The target is a TfoX/Sxy family protein from Bacteroidota, or possibly one domain of it. Its binding site spans strands and loops rich in methionine, lysine and arginine.

Target sequence: MAYDELLADRIRHILKSRHVVFTEKKMMGGIGFMVDDKLCIGIFRNELMCRVHPEKMPDYLERTGARQMMHGKRQMKGYLNIADEGFDMDSDLEFWVQACLLFNPLAKSSKKKK

Starting nanobody: QVQLVESGGGLVQAGGSLRLSCAASGSNISLYLMGWYRQAPGKQRDFLAVITGDGSTYYADSVKGRFTISRDNAKNTAYLQMNSLKVEDTAVYYCAAADPEYLDYIYWGQGTQVTVSS

Modelled complex:
Amino acid sequence: MAYDELLADRIRHILKSRHVVFTEKKMMGGIGFMVDDKLCIGIFRNELMCRVHPEKMPDYLERTGARQMMHGKRQMKGYLNIADEGFDMDSDLEFWVQACLLFNPLAKSSKKKK
Amino acid sequence: QVQLVESGGGLVQAGGSLRLSCAASGSNISLYLMGWYRQAPGKQRDFLAVITGDGSTYYADSVKGRFTISRDNAKNTAYLQMNSLKVEDTAVYYCAAADPEYLDYIYWGQGTQVTVSS
């Protein structure tokens, strides 16, 4: 499997229970949950991938399992990877889903018209 | 605005090897996650492998140990080395790229046919 299907089911449950309209989109090595046609939260391998307020990153990075998402030496501003210990409890996963939902209205769409 | 062109596909006997290349233009692949997918007739396009800008790799279970993704940023090219090929590996193989700032959008190549005969 390219990603943790159990984690995906947990995310689906939270979004549905909060009446969030979302779609799912395959991504390289994982899955993305799209809200308002923008990536909200995702999974890469068995790690959570969170798109959050860049200004809140310092506080979020202090949480267990949270790391700055990197591409090579480049910091991906507003993107976090969360290791298993950071979402193992349902309350921690709900925290991250909420953090992503708070940012989502401000997120830029990646739609390419071509 | 990266464009991707795959090459290296063809007919190969089961147990054999093949190396696919993905030549990129319009942008520097060092800025992108690079990956490979495949699609057999009547099936969905399946993820195979991804390589990050720092060289970290991740593979689908079905190809782990047999396939190796690599990149040569100086040549603006990604590769897929396929060993121990099986008939079920027969598919159109697609190179893929994703900008880390827009991870939900995948740029696709046009595909190259790989046919594995018994």

All structures and binding effects here come from computation, not measurement. Numbering is sequential along each chain, not by an antibody scheme. Each candidate mutates the template, the best nanobody so far.

## Candidate 1: M34W+E101Y

Problem: If we make M34W+E101Y, do we lose affinity?

Solution: Yes, predicted affinity falls. In CDR3, E101Y removes the charge that pairs with target R74, while M34W enlarges a CDR1 residue grazing target M28. The model cannot place this candidate reliably, so its contacts are unknown.

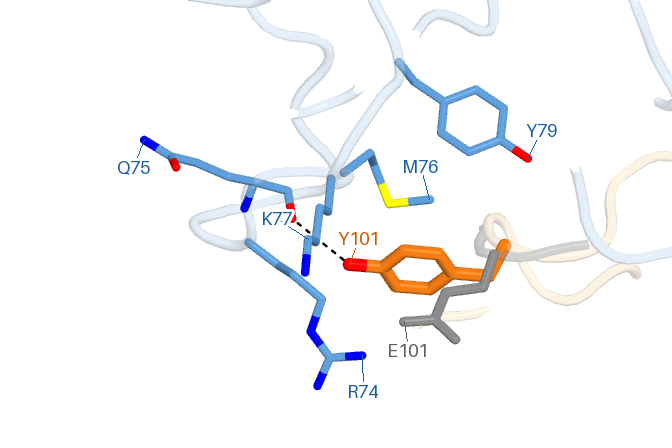
E101Y near target R74, M76 and Y79, with the old side chain gray, the new one orange and the target's residues blue. Throughout, dashed lines are the polar contacts of just the one model drawn; the discussion ignores those that don't recur across predictions.

## Candidate 2: L33N+Y58N

Problem: Which direction does binding move with L33N+Y58N?

Solution: Upward, in the prediction, making this the template. CDR1's position 33 trades packing against target H71 for a hydrogen bond. In CDR2, N58 keeps tyrosine's hydrogen bond to the target backbone at A2 and adds one at G29. Either amide may help by satisfying polar partners.

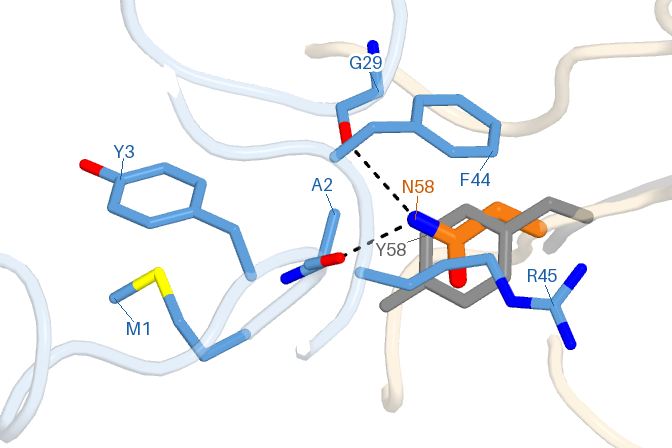
Y58N near target A2, G29 and R45.

## Candidate 3: G35E+G53N+D54S

Problem: Does G35E+G53N+D54S favor or disfavor binding?

Solution: It strongly disfavors predicted binding, leaving no reliable placement. G35 lies near target M28, while CDR2's G53 and D54 skim target G72. Glutamate may crowd the nonpolar methionine, though no mutation is tested alone.

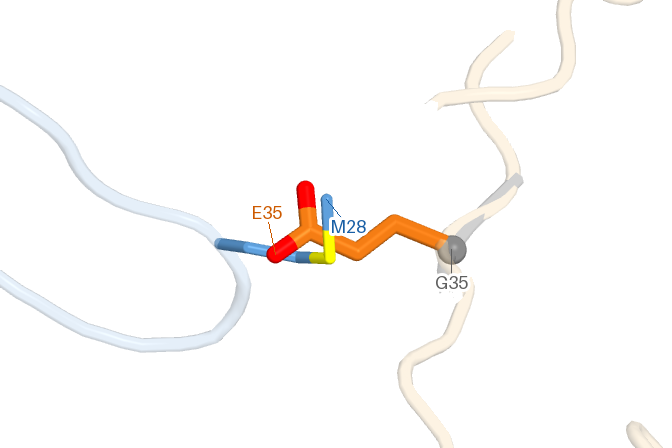
G35E beside target M28, with the candidate laid onto the template's pose.

## Candidate 4: P100V+L103I

Problem: Is P100V+L103I likely to strengthen binding?

Solution: No, it is predicted to weaken it greatly. In CDR3, V100 retains proline's contacts with target H71 and M76, while I103 keeps target M27 but exchanges M49 for L39. E101 loses its backbone hydrogen bond to target Y79. Losing proline's rigidity or adding branching near the backbone may reshape the loop.

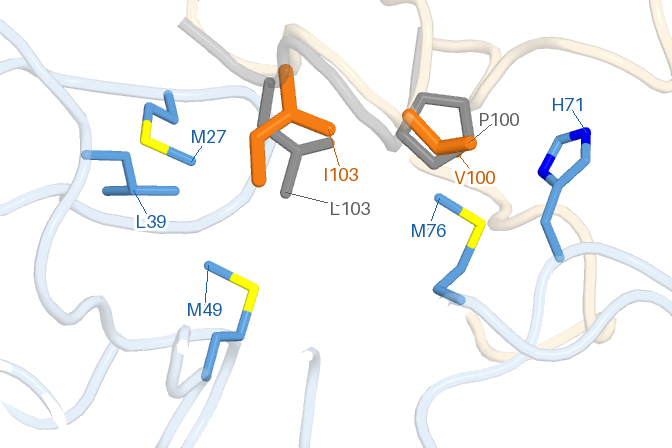
P100V+L103I among target M27, L39, M49, H71 and M76.

## Candidate 5: A97V+E101W

Problem: Does A97V+E101W cost us affinity?

Solution: Yes, computed affinity falls. Position 97 only brushes target M28 before and after. W101 shifts packing from target M76 to R74, keeping the backbone bond to target Y79, and N33 loses its bond to target H71. The contacts identify no clear cause.

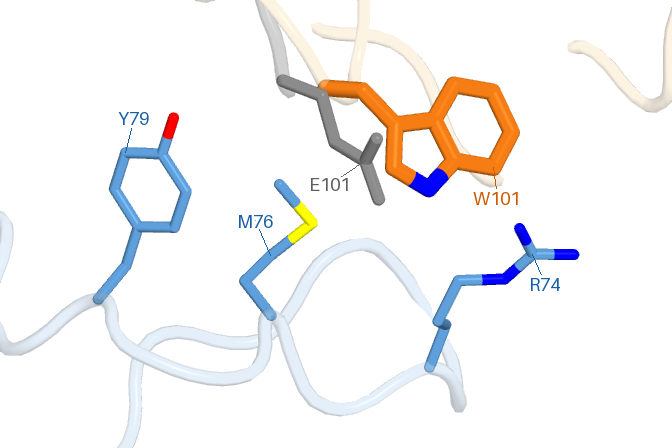
E101W near target R74, M76 and Y79.

## Candidate 6: P100W+Y102T

Problem: Which way does P100W+Y102T move binding?

Solution: Downward, the model predicts. W100 adds packing against target M49 and M69, but the shorter T102 loses target K113, and N33's bond to target H71 disappears. Any benefit from the larger ring is apparently outweighed.

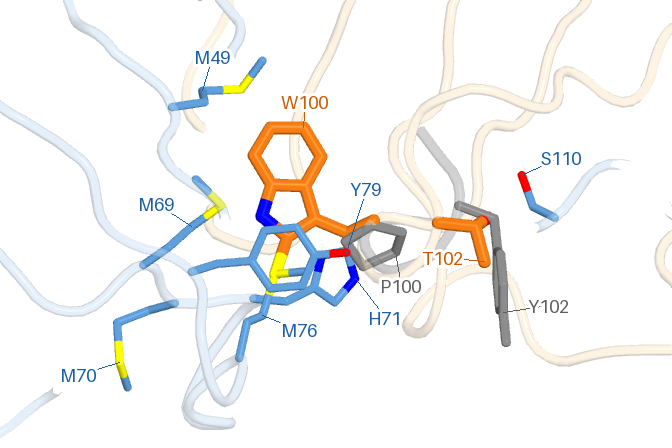
P100W+Y102T near target M49, M69, H71, M76 and S110.

## Candidate 7: N33S+Y105D

Problem: Is N33S+Y105D favorable or unfavorable for binding?

Solution: It is predicted to be very unfavorable. S33 lacks asparagine's hydrogen bond to target H71, perhaps because it is shorter. CDR3's position 105 exchanges glancing contacts with target K113 and K114 for packing against target S110. These modest changes don't explain so large a drop.

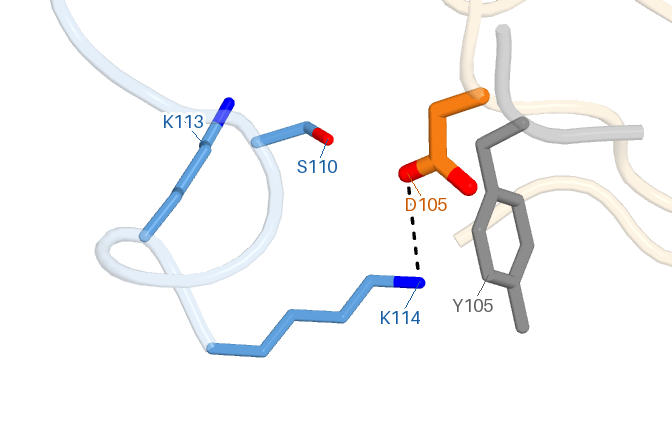
Y105D near target S110, K113 and K114.

## Candidate 8: Y32Q+V50Y+Y105F

Problem: Should Y32Q+V50Y+Y105F strengthen binding?

Solution: No, modelled binding weakens. In CDR2, Y50 keeps target M28 and F44, reaches target G29 and hydrogen-bonds to target R45. However, framework F47 loses target M28 and G29, suggesting that the rings compete for space. N33's bond to target H71 also goes, while positions 32 and 105 remain peripheral.

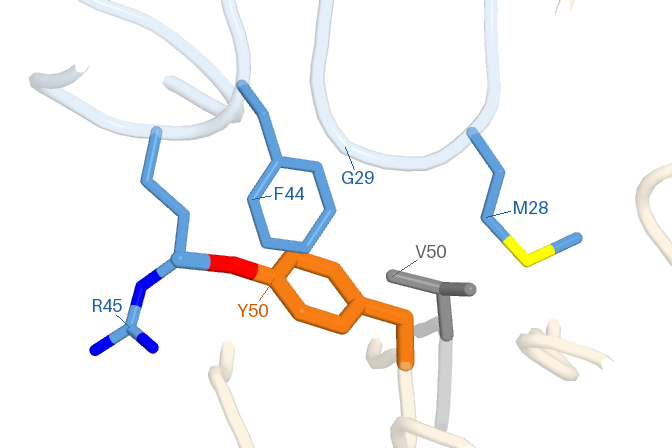
V50Y among target M28, G29, F44 and R45.

## Candidate 9: Y32L+E101W

Problem: If we make Y32L+E101W, does affinity suffer?

Solution: No, predicted affinity is about the same, and the template stays. A backbone hydrogen bond from L32 to target H71 appears as N33's vanishes, possibly compensating. W101 rests against target M76 and Y79, so glutamate seems dispensable in this setting.

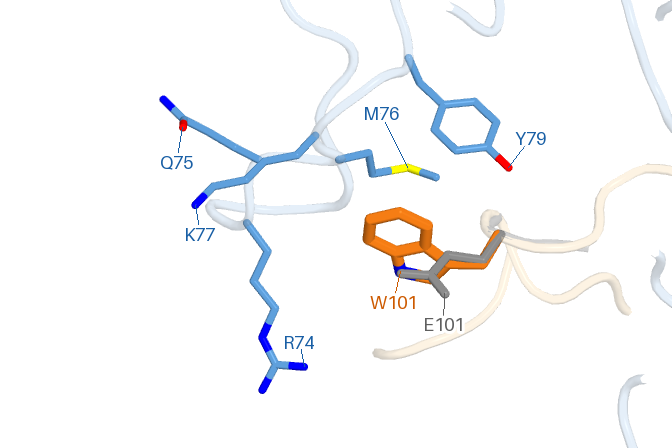
E101W beside target R74, M76 and Y79.

## Candidate 10: S56R+Y102F

Problem: Where does binding go with S56R+Y102F?

Solution: Predicted binding rises, and we carry both mutations forward. S56 hardly reaches target R45, whereas the longer R56 lies against target F44. F102 keeps target S110 but loses K113. Framework Y37 and CDR3's I106 gain contact with target M28, so better nonpolar packing may explain the rise.

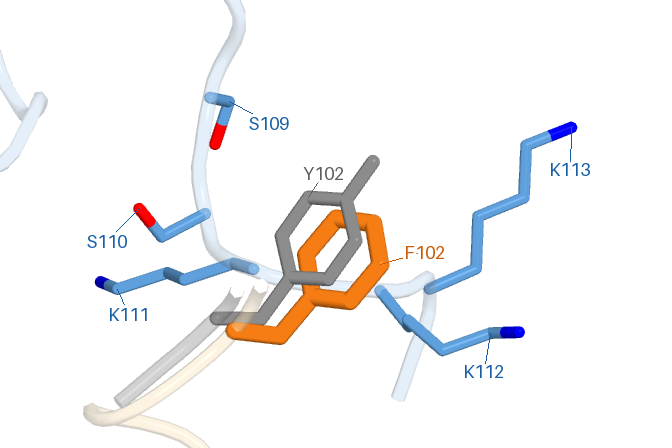
Y102F beside target residues S109 to K113.

## Candidate 11: G35V+D54I+E101H

Problem: Does G35V+D54I+E101H help or hinder binding?

Solution: It severely hinders predicted binding, and no trustworthy complex emerges. E101H removes the acid paired with target R74, and D54I replaces a residue skimming target M70 and G72. As in candidate 3, there may be no room for a side chain at position 35, although accompanying mutations cloud both results.

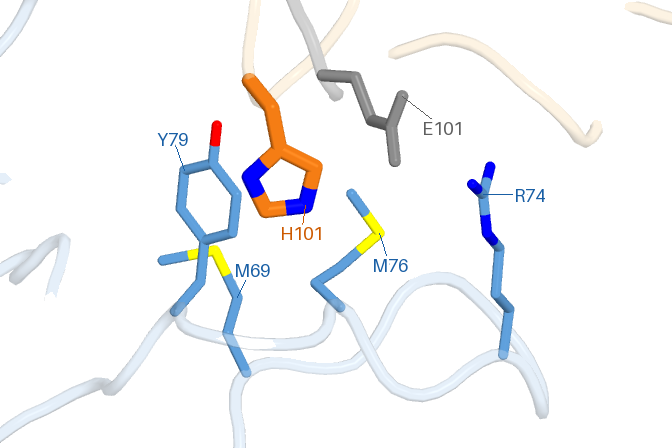
E101H near target R74, M76 and Y79, with the candidate laid onto the template's pose.

## Candidate 12: S30D+D54G

Problem: Is S30D+D54G likely to tighten binding?

Solution: Yes, the model expects so, and this becomes the template. CDR1's D30 preserves serine's backbone bond to target H71, and G54 only grazes target G72. R56 gains a salt bridge with target E47 but approaches the positive target R45, while D104 loses its bridge to target K25. This mixed exchange leaves the gain unexplained.

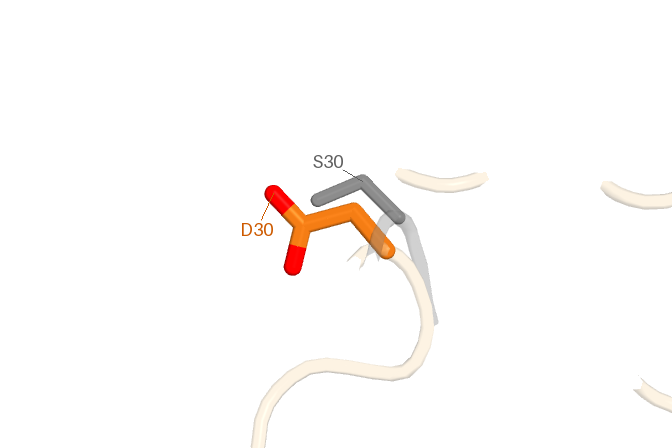
S30D, with no target residue close enough to draw.

## Candidate 13: G53S+G54D+N58D

Problem: Do we lose affinity with G53S+G54D+N58D?

Solution: No, we gain predicted affinity and a new template. D58 trades hydrogen bonds to the target backbone for a salt bridge with target R45. S53 hydrogen-bonds to target G72's backbone, and the restored D54 meets target M70. The nanobody shifts, with L31 bonding to target H71 in place of D30 and N33. The new polar pairings plausibly contribute.

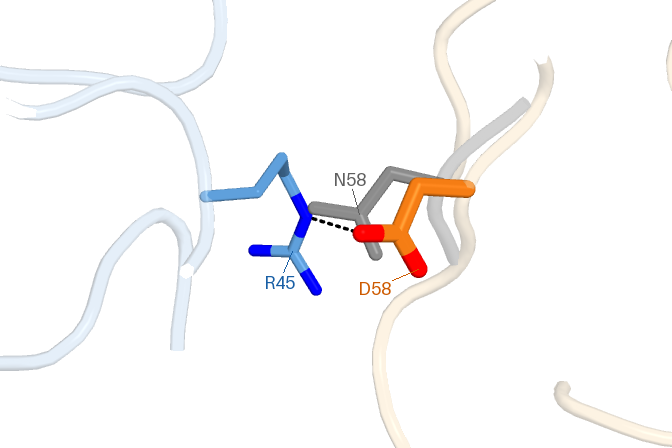
N58D beside target R45, with the old binder laid onto the new pose.

## Candidate 14: R56G+Y105P

Problem: In which direction does R56G+Y105P push binding?

Solution: Sharply downward in the prediction, with no dependable pose. The mutations remove side chains lying against target R67 and K114, respectively. Glycine may also loosen CDR2, and proline may distort CDR3.

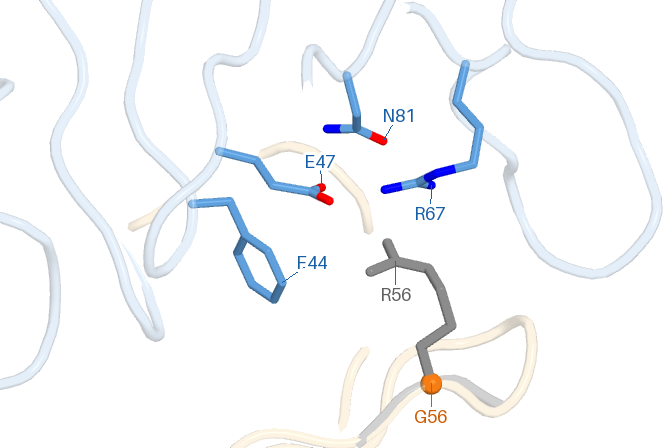
R56G near target F44, E47, R67 and N81, with the candidate laid onto the template's pose.

## Candidate 15: F102D+D104V+Y105M

Problem: Does F102D+D104V+Y105M work for or against binding?

Solution: It works strongly against computed binding. V104 adds packing with target M34 and L39 but forfeits the template's salt bridge to target K25. Position 102 moves from target K113 to S110 and K111, and position 105 from target K114 to K112 and K113. Y37 loses target M28 and G29. The new contacts apparently cannot replace the old.

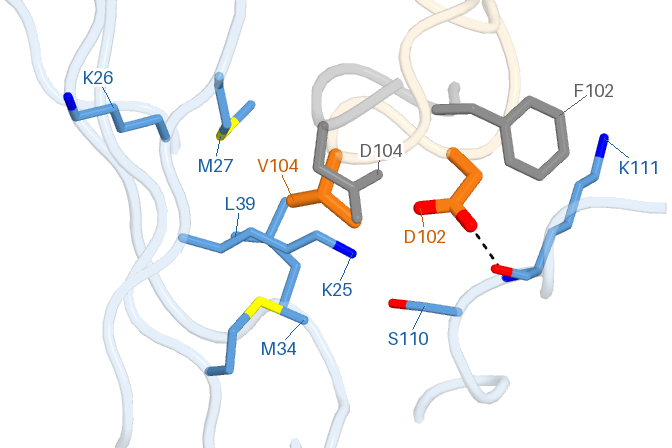
F102D+D104V near target K25, M27, M34, L39, S110 and K111.

## Candidate 16: L31F+T52R

Problem: Can we expect stronger binding from L31F+T52R?

Solution: No, predicted binding is much weaker. F31 keeps the backbone bond to target H71 but loses leucine's packing there, and R52 largely gives up threonine's contact with target F44. The nanobody shifts, separating F47 and V50 from target R45. Either larger side chain may fit poorly.

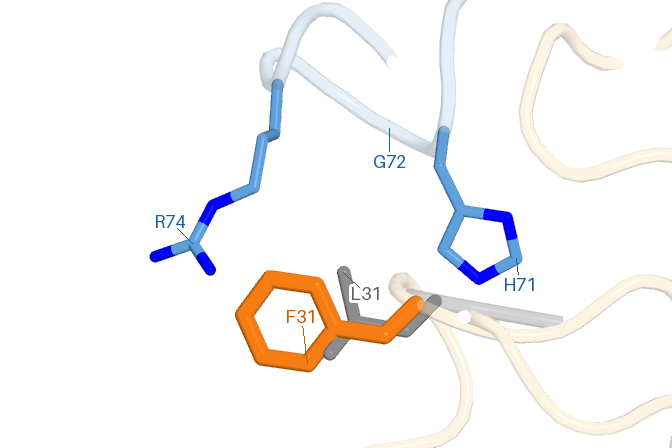
L31F near target H71, G72 and R74.

## What this target wants

The best design is candidate 13, carrying S30D+L33N+G53S+S56R+Y58D+Y102F. It is predicted to bind far better than the start, with a confidently modelled interface.

Final sequence: QVQLVESGGGLVQAGGSLRLSCAASGSNIDLYNMGWYRQAPGKQRDFLAVITSDGRTDYADSVKGRFTISRDNAKNTAYLQMNSLKVEDTAVYYCAAADPEFLDYIYWGQGTQVTVSS

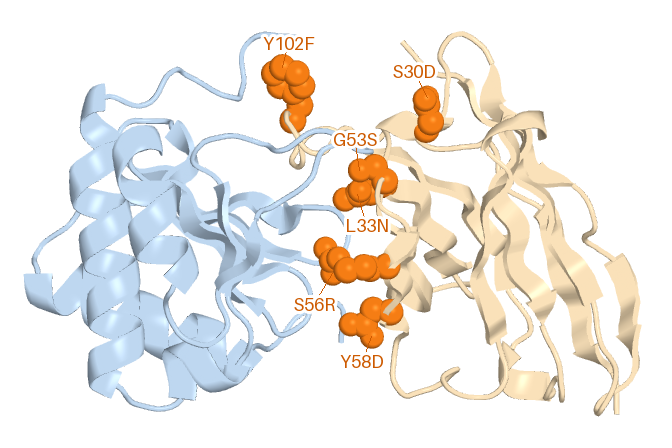
The final complex, with the target pale blue, the binder pale orange and side chains that differ from the start as orange spheres.

The predictions favor nonpolar packing at the center: Y37, A98, L103 and I106 around target M27 and M28, with F47 beside target G29 and compact V50 and T52 against target F44. Around it, they favor acids at 58 and 104 facing target R45 and K25, a long arginine at 56, and aromatic rings at 102 and 105 along the target's lysine-rich tail. Target H71 and G72 receive hydrogen bonds from L31's backbone, S53, D99 and E101, with P100 packed alongside.

The predictions discourage replacing G35, enlarging positions 31, 50 or 52, and disturbing P100 or the stretch from L103 to Y105. Because every candidate combines mutations, these single-position preferences remain inferences.